# Editing a nanobody against FlgC

Our target is FlgC from the Bacillus cereus group, a protein of the rod in the flagellar basal body. The site is largely helical, with nonpolar side chains lying among polar ones and a short loop alongside.

Target sequence: MGLYEKIASGMSANKLFLDVTANNITNMNTTRTEQGGPYQRQSVVFKEKGSFNEFFQQETGAGVEVESVRQDSSFRTVYDPDHPDADDKGFVKYPSINITAEMTNMVMAQRGYGASVTLFNQVKELNDKTMQIGKG

Starting nanobody: QVKLEESGGGLVQAGRSLRLSCAASEHTFSNYAMGWFRQAPGKERESVAVIDLRGDITSYADSVKGRFTISRDNAKKTLYLQMNSLKPEDTAVYYCAAVNLKNPLFLSWGQGTQVTVSS

Structure prediction before any mutation:
């Protein structure tokens, strides 16, 4: 896999992570879904890569690939007997999501993505110029 | 991207209060999750408080819990941080941050406002 493709895979991984994390924040208060029960927090599982560490906070994530998106069935219970989703004991199940952690993770992934976009465009521009050698 | 402008910082004695404001320039302010971060000299920028789109869910760093309150007024496109019982260790540049949950590729920061707490 060349440098261009490694940068692109990292960008894709970061973008998916950002979208998943944004969805977690959007649904922090969702107690009922079409599947039943509260929204389940999603997390991105990354493929292990030889010499690369896969934590998004360290680098651009070049060469990192996504293995899967997992749902976390953990929830927190809140006593609210007037809530329409309260059980027979008066408890409502909410997603187990820490907004500070989600926001912090987004900050780190967005920084990595932005750096990758700059590098990607530079490499793409060089490749395009190389492919244009025969035009003139 | 949203333009963010912090205000309300300054020099204050320990035990006193300050209220920070962050004005946003975007009509779709209600699509943004927002937070306050701070950076003391020689330290990494750290999360202080975060708030969801509607202001229903908040979270705080342990060091400020019970003393600081984050809130937002979506009609005024403004984020607030009420800082009570200030301590010298709260001294930092405070930054407002925003991310559009409909397009999360971009995070916006304000210019920062200095808070200095004297003992």
């Amino acid at each position: 896999m060349g440098l261009y493709e490694k940068i692109a895979s990292g960008m894709s991984a970061n973008k998916l992570f950002l979208d998943v994390t944004a969805n977690n924040i959007t649904n922090m208060n969702t107690t009922r879904t079409e599947q039943g029960g509260p929204y389940q927090r999603q997390s991105v599982v990354f493929k292990e890569k030889g010499s690369f560490n896969e934590f998004f906070q360290q680098e651009t994530g070049a060469g990192v690939e996504v293995e899967s998106v997992r749902q976390d069935s953990s929830f927190r219970t809140v006593y609210d007997p007037d809530h329409p989703d309260a059980d027979d004991k008066g408890f409502v199940k909410y997603p187990s999501i820490n907004i500070t952690a989600e926001m912090t993770n987004m900050v780190m992934a967005q920084r990595g993505y932005g750096a990758s976009v700059t590098l990607f465009n530079q490499v793409k521009e060089l490749n395009d110029k190389t492919m244009q050698i025969g035009k003139g | 991207q949203v333009k963010l402008e912090e205000s309300g910082g300054g020099l204050v004695q320990a035990g006193r209060s300050l209220r920070l404001s962050c004005a946003a320039s975007e009509h779709t302010f209600s699509n943004y999750a927002m937070g306050w971060f701070r950076q003391a000299p020689g330290k990494e920028r750290e999360s202080v408080a975060v708030i969801d789109l509607r202001g229903d869910i908040t979270s705080y760093a342990d060091s400020v819990k019970g003393r600081f309150t984050i809130s937002r007024d979506n009609a005024k496109k403004t984020l607030y941080l009420q800082m009570n019982s200030l301590k010298p260790e709260d001294t930092a540049v405070y930054y407002c941050a925003a991310v559009n949950l409909k397009n999360p590729l971009f995070l916006s920061w304000g210019q920062g406002t200095q808070v200095t707490v004297s003992s």

Numbering runs sequentially along each chain, without an antibody scheme. All the structures and effects on binding we discuss are computed by a model, not measured.

At the start, the binder's CDR2 meets target M28 and N29 in the loop, and I99, T100 and M103 on a helix. CDR3 stretches from target K15, L18, A22 and I25 across to M103, M106, V107, Q110 and Y113. Framework residues F37 and W109 both rest on target V107. Each design edits the parent, meaning the best design so far.

## I57->T/F106->L

With I57->T/F106->L, predicted binding is essentially unchanged. In CDR2, threonine keeps isoleucine's contact with target M28 and trades packing against N29 for a hydrogen bond. CDR3 position 106 only grazes target Q110 with either side chain. We keep the parent.

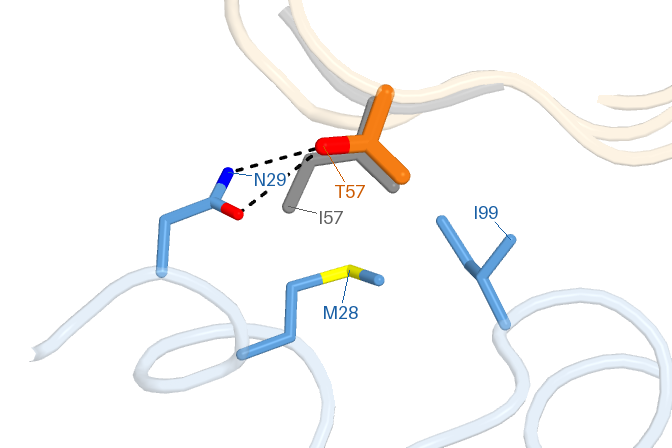
I57->T beside target M28, N29 and I99, with the old side chain gray, the new one orange and the target blue. These views use one predicted model apiece and draw its polar contacts as dashes; the discussion ignores those that don't recur across predictions.

## V50->E

V50->E makes no real difference to predicted binding. Like valine, this CDR2 glutamate lies against target I99, T100 and M103, and it adds a hydrogen bond to T100. That bond may merely offset the cost of a charge in nonpolar surroundings. Valine stays.

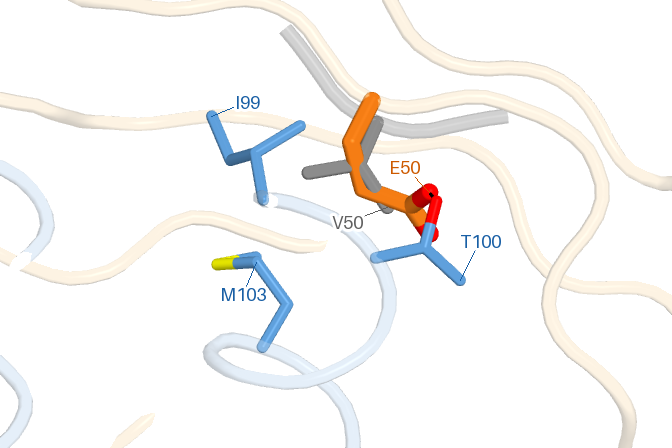
V50->E with target I99, T100 and M103.

## L105->W

L105->W is predicted to impair binding. The CDR3 leucine sits against target K15 and Y113, with its backbone bonded to Q110. With tryptophan, the model finds no reliable placement, perhaps because the ring is too large. We discard it.

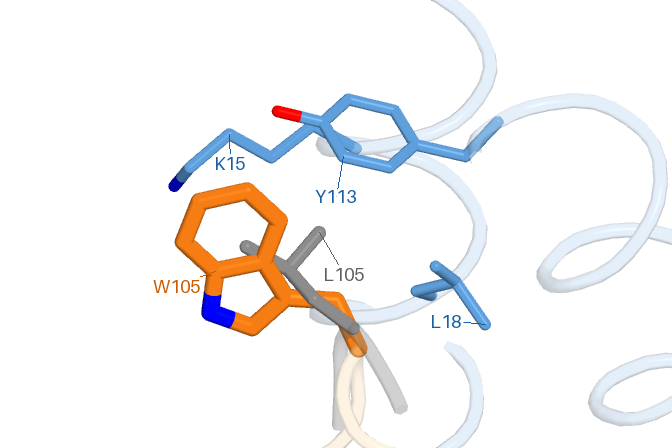
L105->W with target K15, L18 and Y113.

## I51->Q

Predicted binding holds steady with I51->Q. Both side chains at this CDR2 position only brush target I99, so added polarity probably matters little. The parent stands.

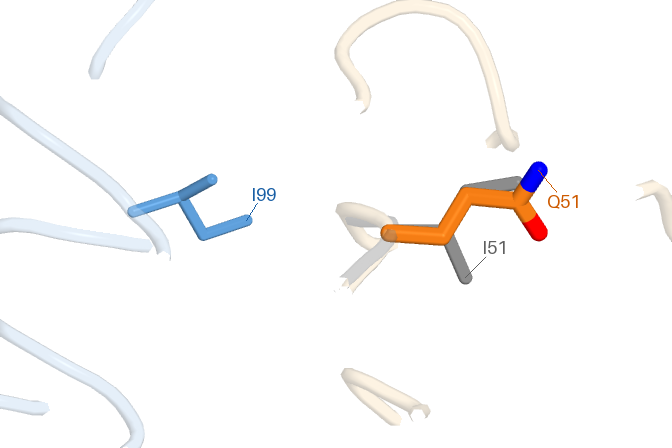
I51->Q near target I99.

## A33->L/D52->N

A33->L/D52->N is predicted to improve binding greatly. In CDR1, alanine hardly reaches target I25 and M103, whereas leucine nestles against both and against I99. CDR2 position 52 loses its charge but stays marginal to target I99. Elsewhere, binder S47 gains a hydrogen bond to target T104, and the backbone of binder S59 gains one to T100.

Filling a hydrophobic gap is a plausible explanation, though we cannot separate the two edits. This becomes the parent.

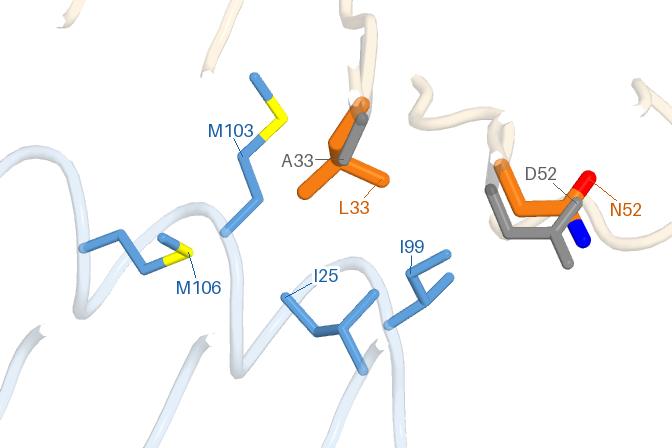
A33->L/D52->N with target I25, I99, M103 and M106.

## V50->F/L101->G

With V50->F/L101->G, predicted binding is sharply reduced, and no dependable pose emerges. A ring may crowd the space valine occupies against target I99, T100 and M103. Glycine removes the CDR3 side chain that covers target A22, I25 and M106. Either could be responsible, and we keep neither.

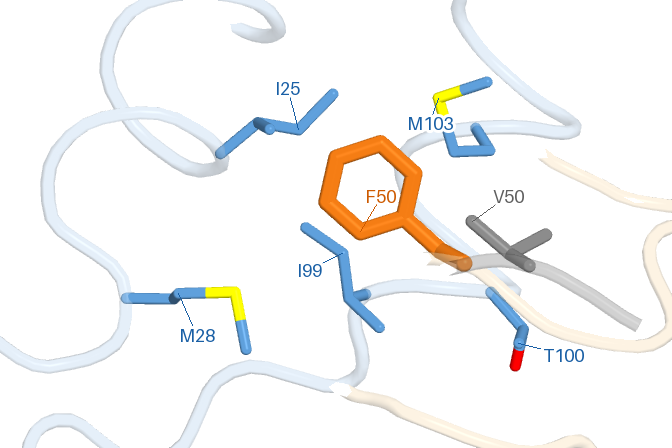
V50->F with target I25, M28, I99, T100 and M103.

## I51->V/L107->G

I51->V/L107->G leaves predicted binding about the same. Position 51 remains peripheral. In CDR3, glycine gives up leucine's packing on target V107 and Q110, which suggests that this visible contact contributes little. The parent is retained.

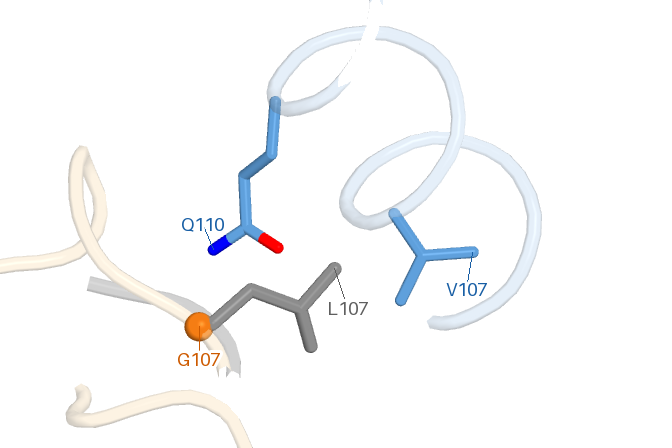
L107->G with target V107 and Q110.

## G35->L/D56->Q

G35->L/D56->Q is predicted to impair binding severely. In the parent, CDR1 G35 just reaches target M103, and CDR2 D56 skims target N29. The variant has no trustworthy pose. Position 35 may lack room for a side chain, but the pair leaves the cause open. Both edits are dropped.

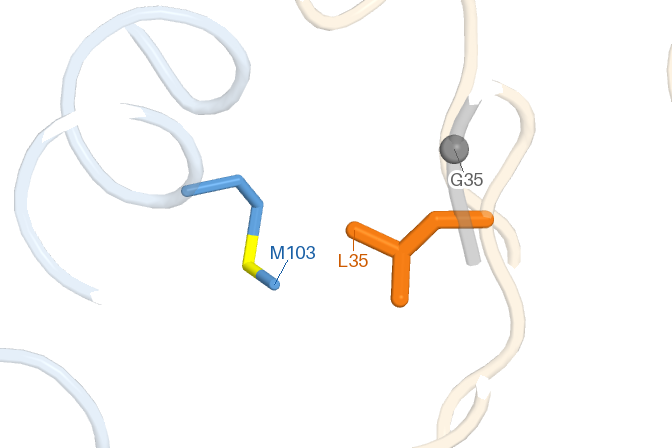
G35->L near target M103.

## P104->Y

Predicted binding is reduced by P104->Y. The CDR3 proline rests on target L18 and A22. Tyrosine keeps these contacts, adds D19 and M106, and hydrogen-bonds to D19, while binder L101 loses target A22. More contacts need not mean a better fit: proline's rigid ring may help shape the loop. Proline stays.

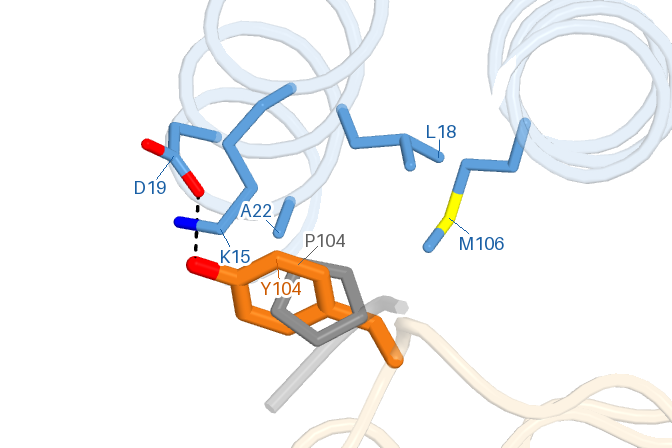
P104->Y with target K15, L18, D19, A22 and M106.

## P104->H

P104->H brings a large drop in predicted binding. Where proline covers target L18 and A22, histidine yields no convincing complex. As with tyrosine, we can suspect that a larger, more polar ring is a poor substitute for compact proline. We stay with the parent.

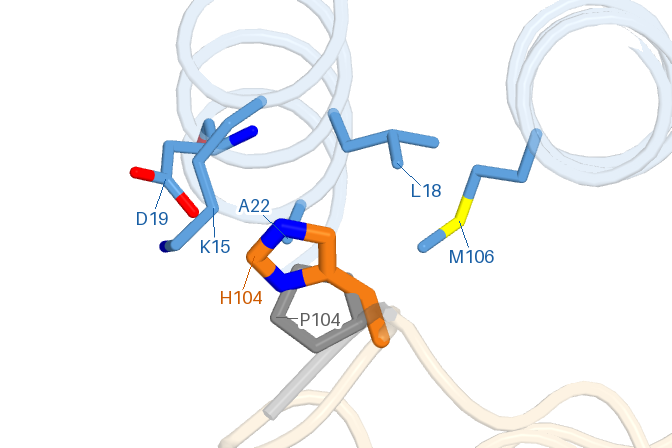
P104->H with target K15, L18, D19, A22 and M106.

## L33->G/L107->F

For L33->G/L107->F, predicted binding is greatly reduced, and the pose is uncertain. Glycine removes the side chain spanning target I25, I99 and M103, while phenylalanine adds bulk beside target V107 and Q110. Losing the leucine at 33 could be enough, but the ring may contribute. Neither edit is kept.

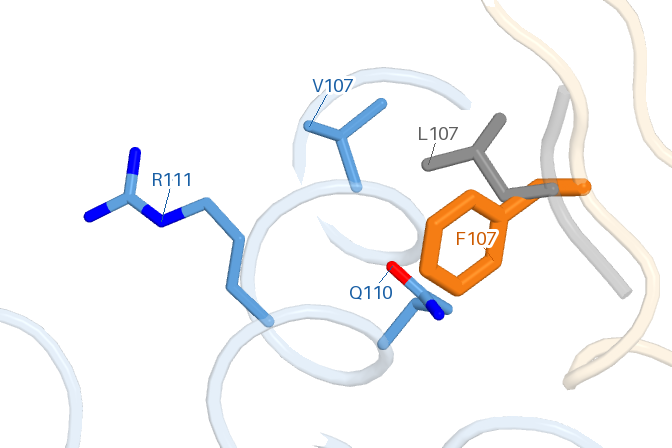
L107->F laid onto the parent's pose, with target V107, Q110 and R111.

## I57->T/S59->G/V99->T

I57->T/S59->G/V99->T is predicted to improve binding. Binder T57 keeps target M28 and hydrogen-bonds to N29, while CDR2 G59 gives up serine's bonds to target T100. In CDR3, T99 retains valine's contact with target M106 and adds a hydrogen bond to Q110. Binder F106 now lies against target Y113 and bonds to Q110 through its backbone, although binder S47 and W109 each lose a contact.

Threonine offers both a methyl and a hydroxyl, which may suit these mixed surfaces. Still, I57->T was part of a neutral pair earlier, and no single edit can take the credit. All three enter the new parent.

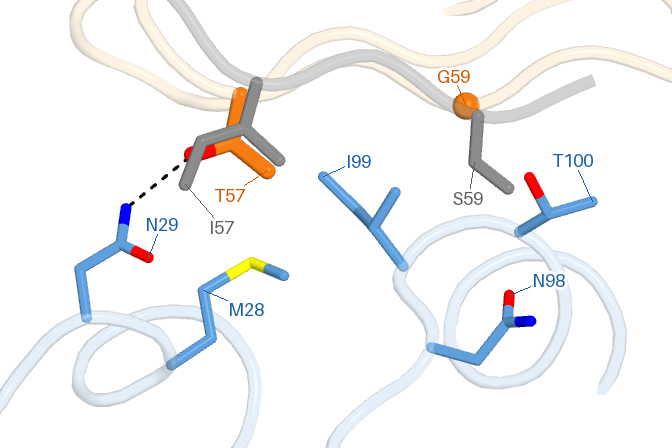
I57->T/S59->G with target M28, N29, N98, I99 and T100.

## G59->L/P104->G/L107->F

Predicted binding falls steeply with G59->L/P104->G/L107->F, and the model cannot settle on a pose. Leucine adds bulk near target I99 and T100, glycine removes proline's contact with target L18 and A22, and phenylalanine again enlarges the side chain facing target V107. We cannot assign the blame, and the parent stands.

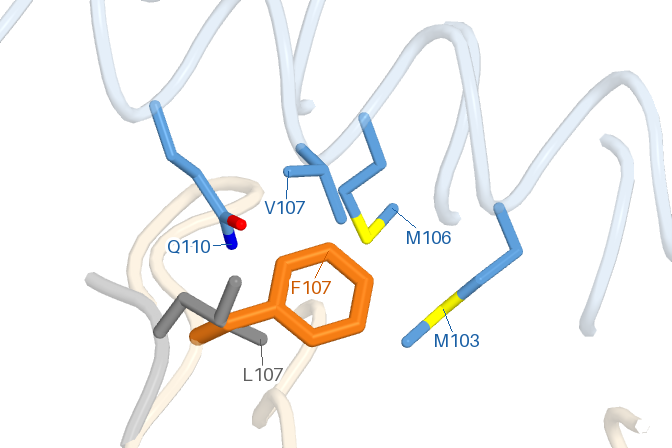
L107->F laid onto the parent's pose, with target M103, M106, V107 and Q110.

## L105->I

With L105->I, predicted binding is about unchanged. Isoleucine keeps target K15 and Y113 and adds L18, while binder F106 loses its contacts with target Q110 and Y113. Unlike tryptophan, a side chain of leucine's size appears to fit. We retain leucine.

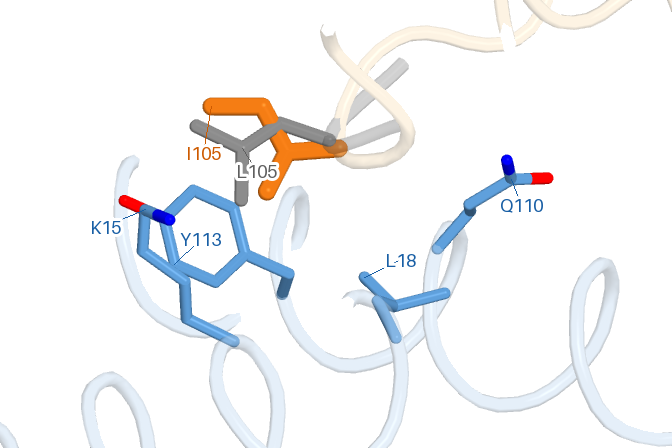
L105->I with target K15, L18, Q110 and Y113.

## L53->P

L53->P is predicted to improve binding. Neither residue makes lasting contact with the target, so contacts do not explain the gain. Proline might stiffen CDR2 in a useful shape. This design becomes the parent.

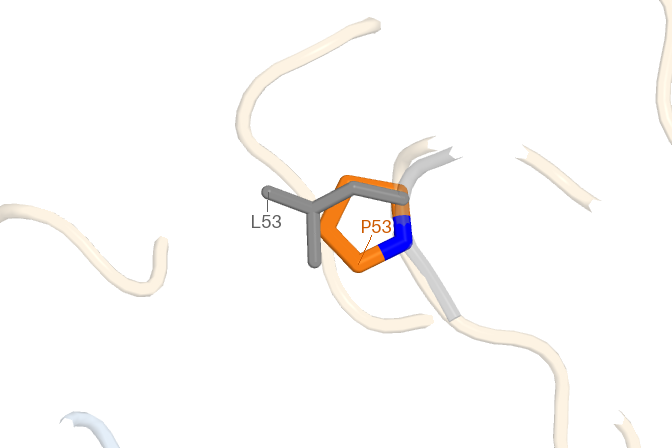
L53->P, with no target residue close enough to be drawn.

## L33->F

L33->F is predicted to impair binding greatly. Phenylalanine keeps target I25 and I99 but loses M103. Binder T99 and F106 lose their hydrogen bonds to target Q110, and F106 leaves Y113, despite some new packing elsewhere. The ring probably fits this space less well than leucine, which we keep.

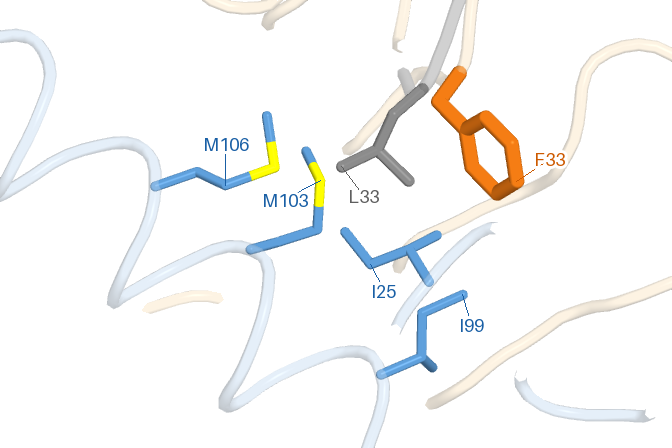
L33->F with target I25, I99, M103 and M106.

## L33->F/L105->I

With L33->F/L105->I, predicted binding is reduced, though less drastically. Here phenylalanine reaches target I25, I99 and M103, and isoleucine adds target L18, while binder F106 again loses Y113. Since L105->I alone is neutral, the ring is the likely liability, even when it touches the same residues as leucine. The parent remains.

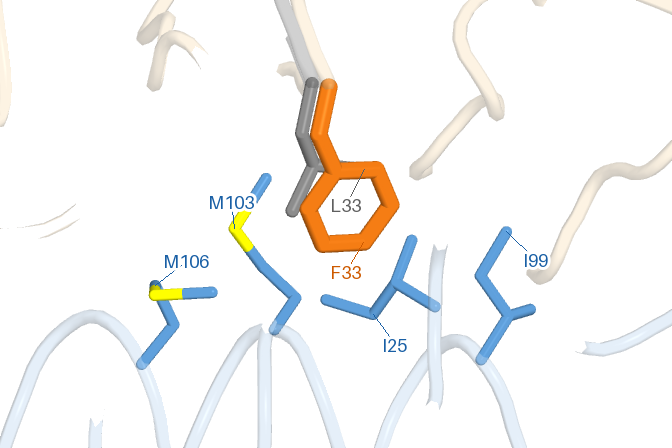
L33->F in the double edit, with target I25, I99, M103 and M106.

## What FlgC wants from a binder

The best design overall carries A33->L/D52->N/L53->P/I57->T/S59->G/V99->T. Its predicted binding is greatly improved over the start, and its interface is modelled with confidence.

Final nanobody: QVKLEESGGGLVQAGRSLRLSCAASEHTFSNYLMGWFRQAPGKERESVAVINPRGDTTGYADSVKGRFTISRDNAKKTLYLQMNSLKPEDTAVYYCAATNLKNPLFLSWGQGTQVTVSS

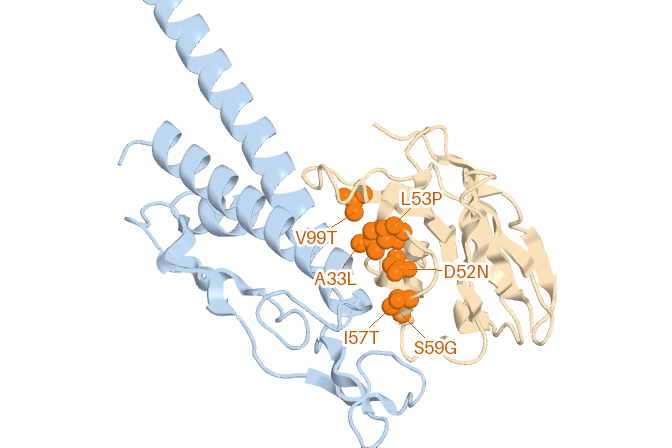
The final complex, with the target pale blue, the binder pale orange and the changed side chains as orange spheres.

The predictions favor a hydrophobic center built from side chains of moderate size. Leucine at binder position 33 covers target I25, I99 and M103, flanked by binder F37, V50 and L101. Further along CDR3, they favor proline at 104 against target L18 and A22, and leucine or isoleucine at 105 against target K15 and Y113.

Around that center, the favored design has threonines at 57 and 99 bonding to target N29 and Q110, and glycine at 59, although these arrive together. Proline is favored at 53, away from the target. Position 51 appears tolerant, and 107 can apparently shrink.

The predictions argue against aromatic replacements at 33, 104 and 105. With less certainty, since these edits come only in combinations, they also discourage added bulk at 35, 50, 59 and 107, and glycine at 33, 101 or 104.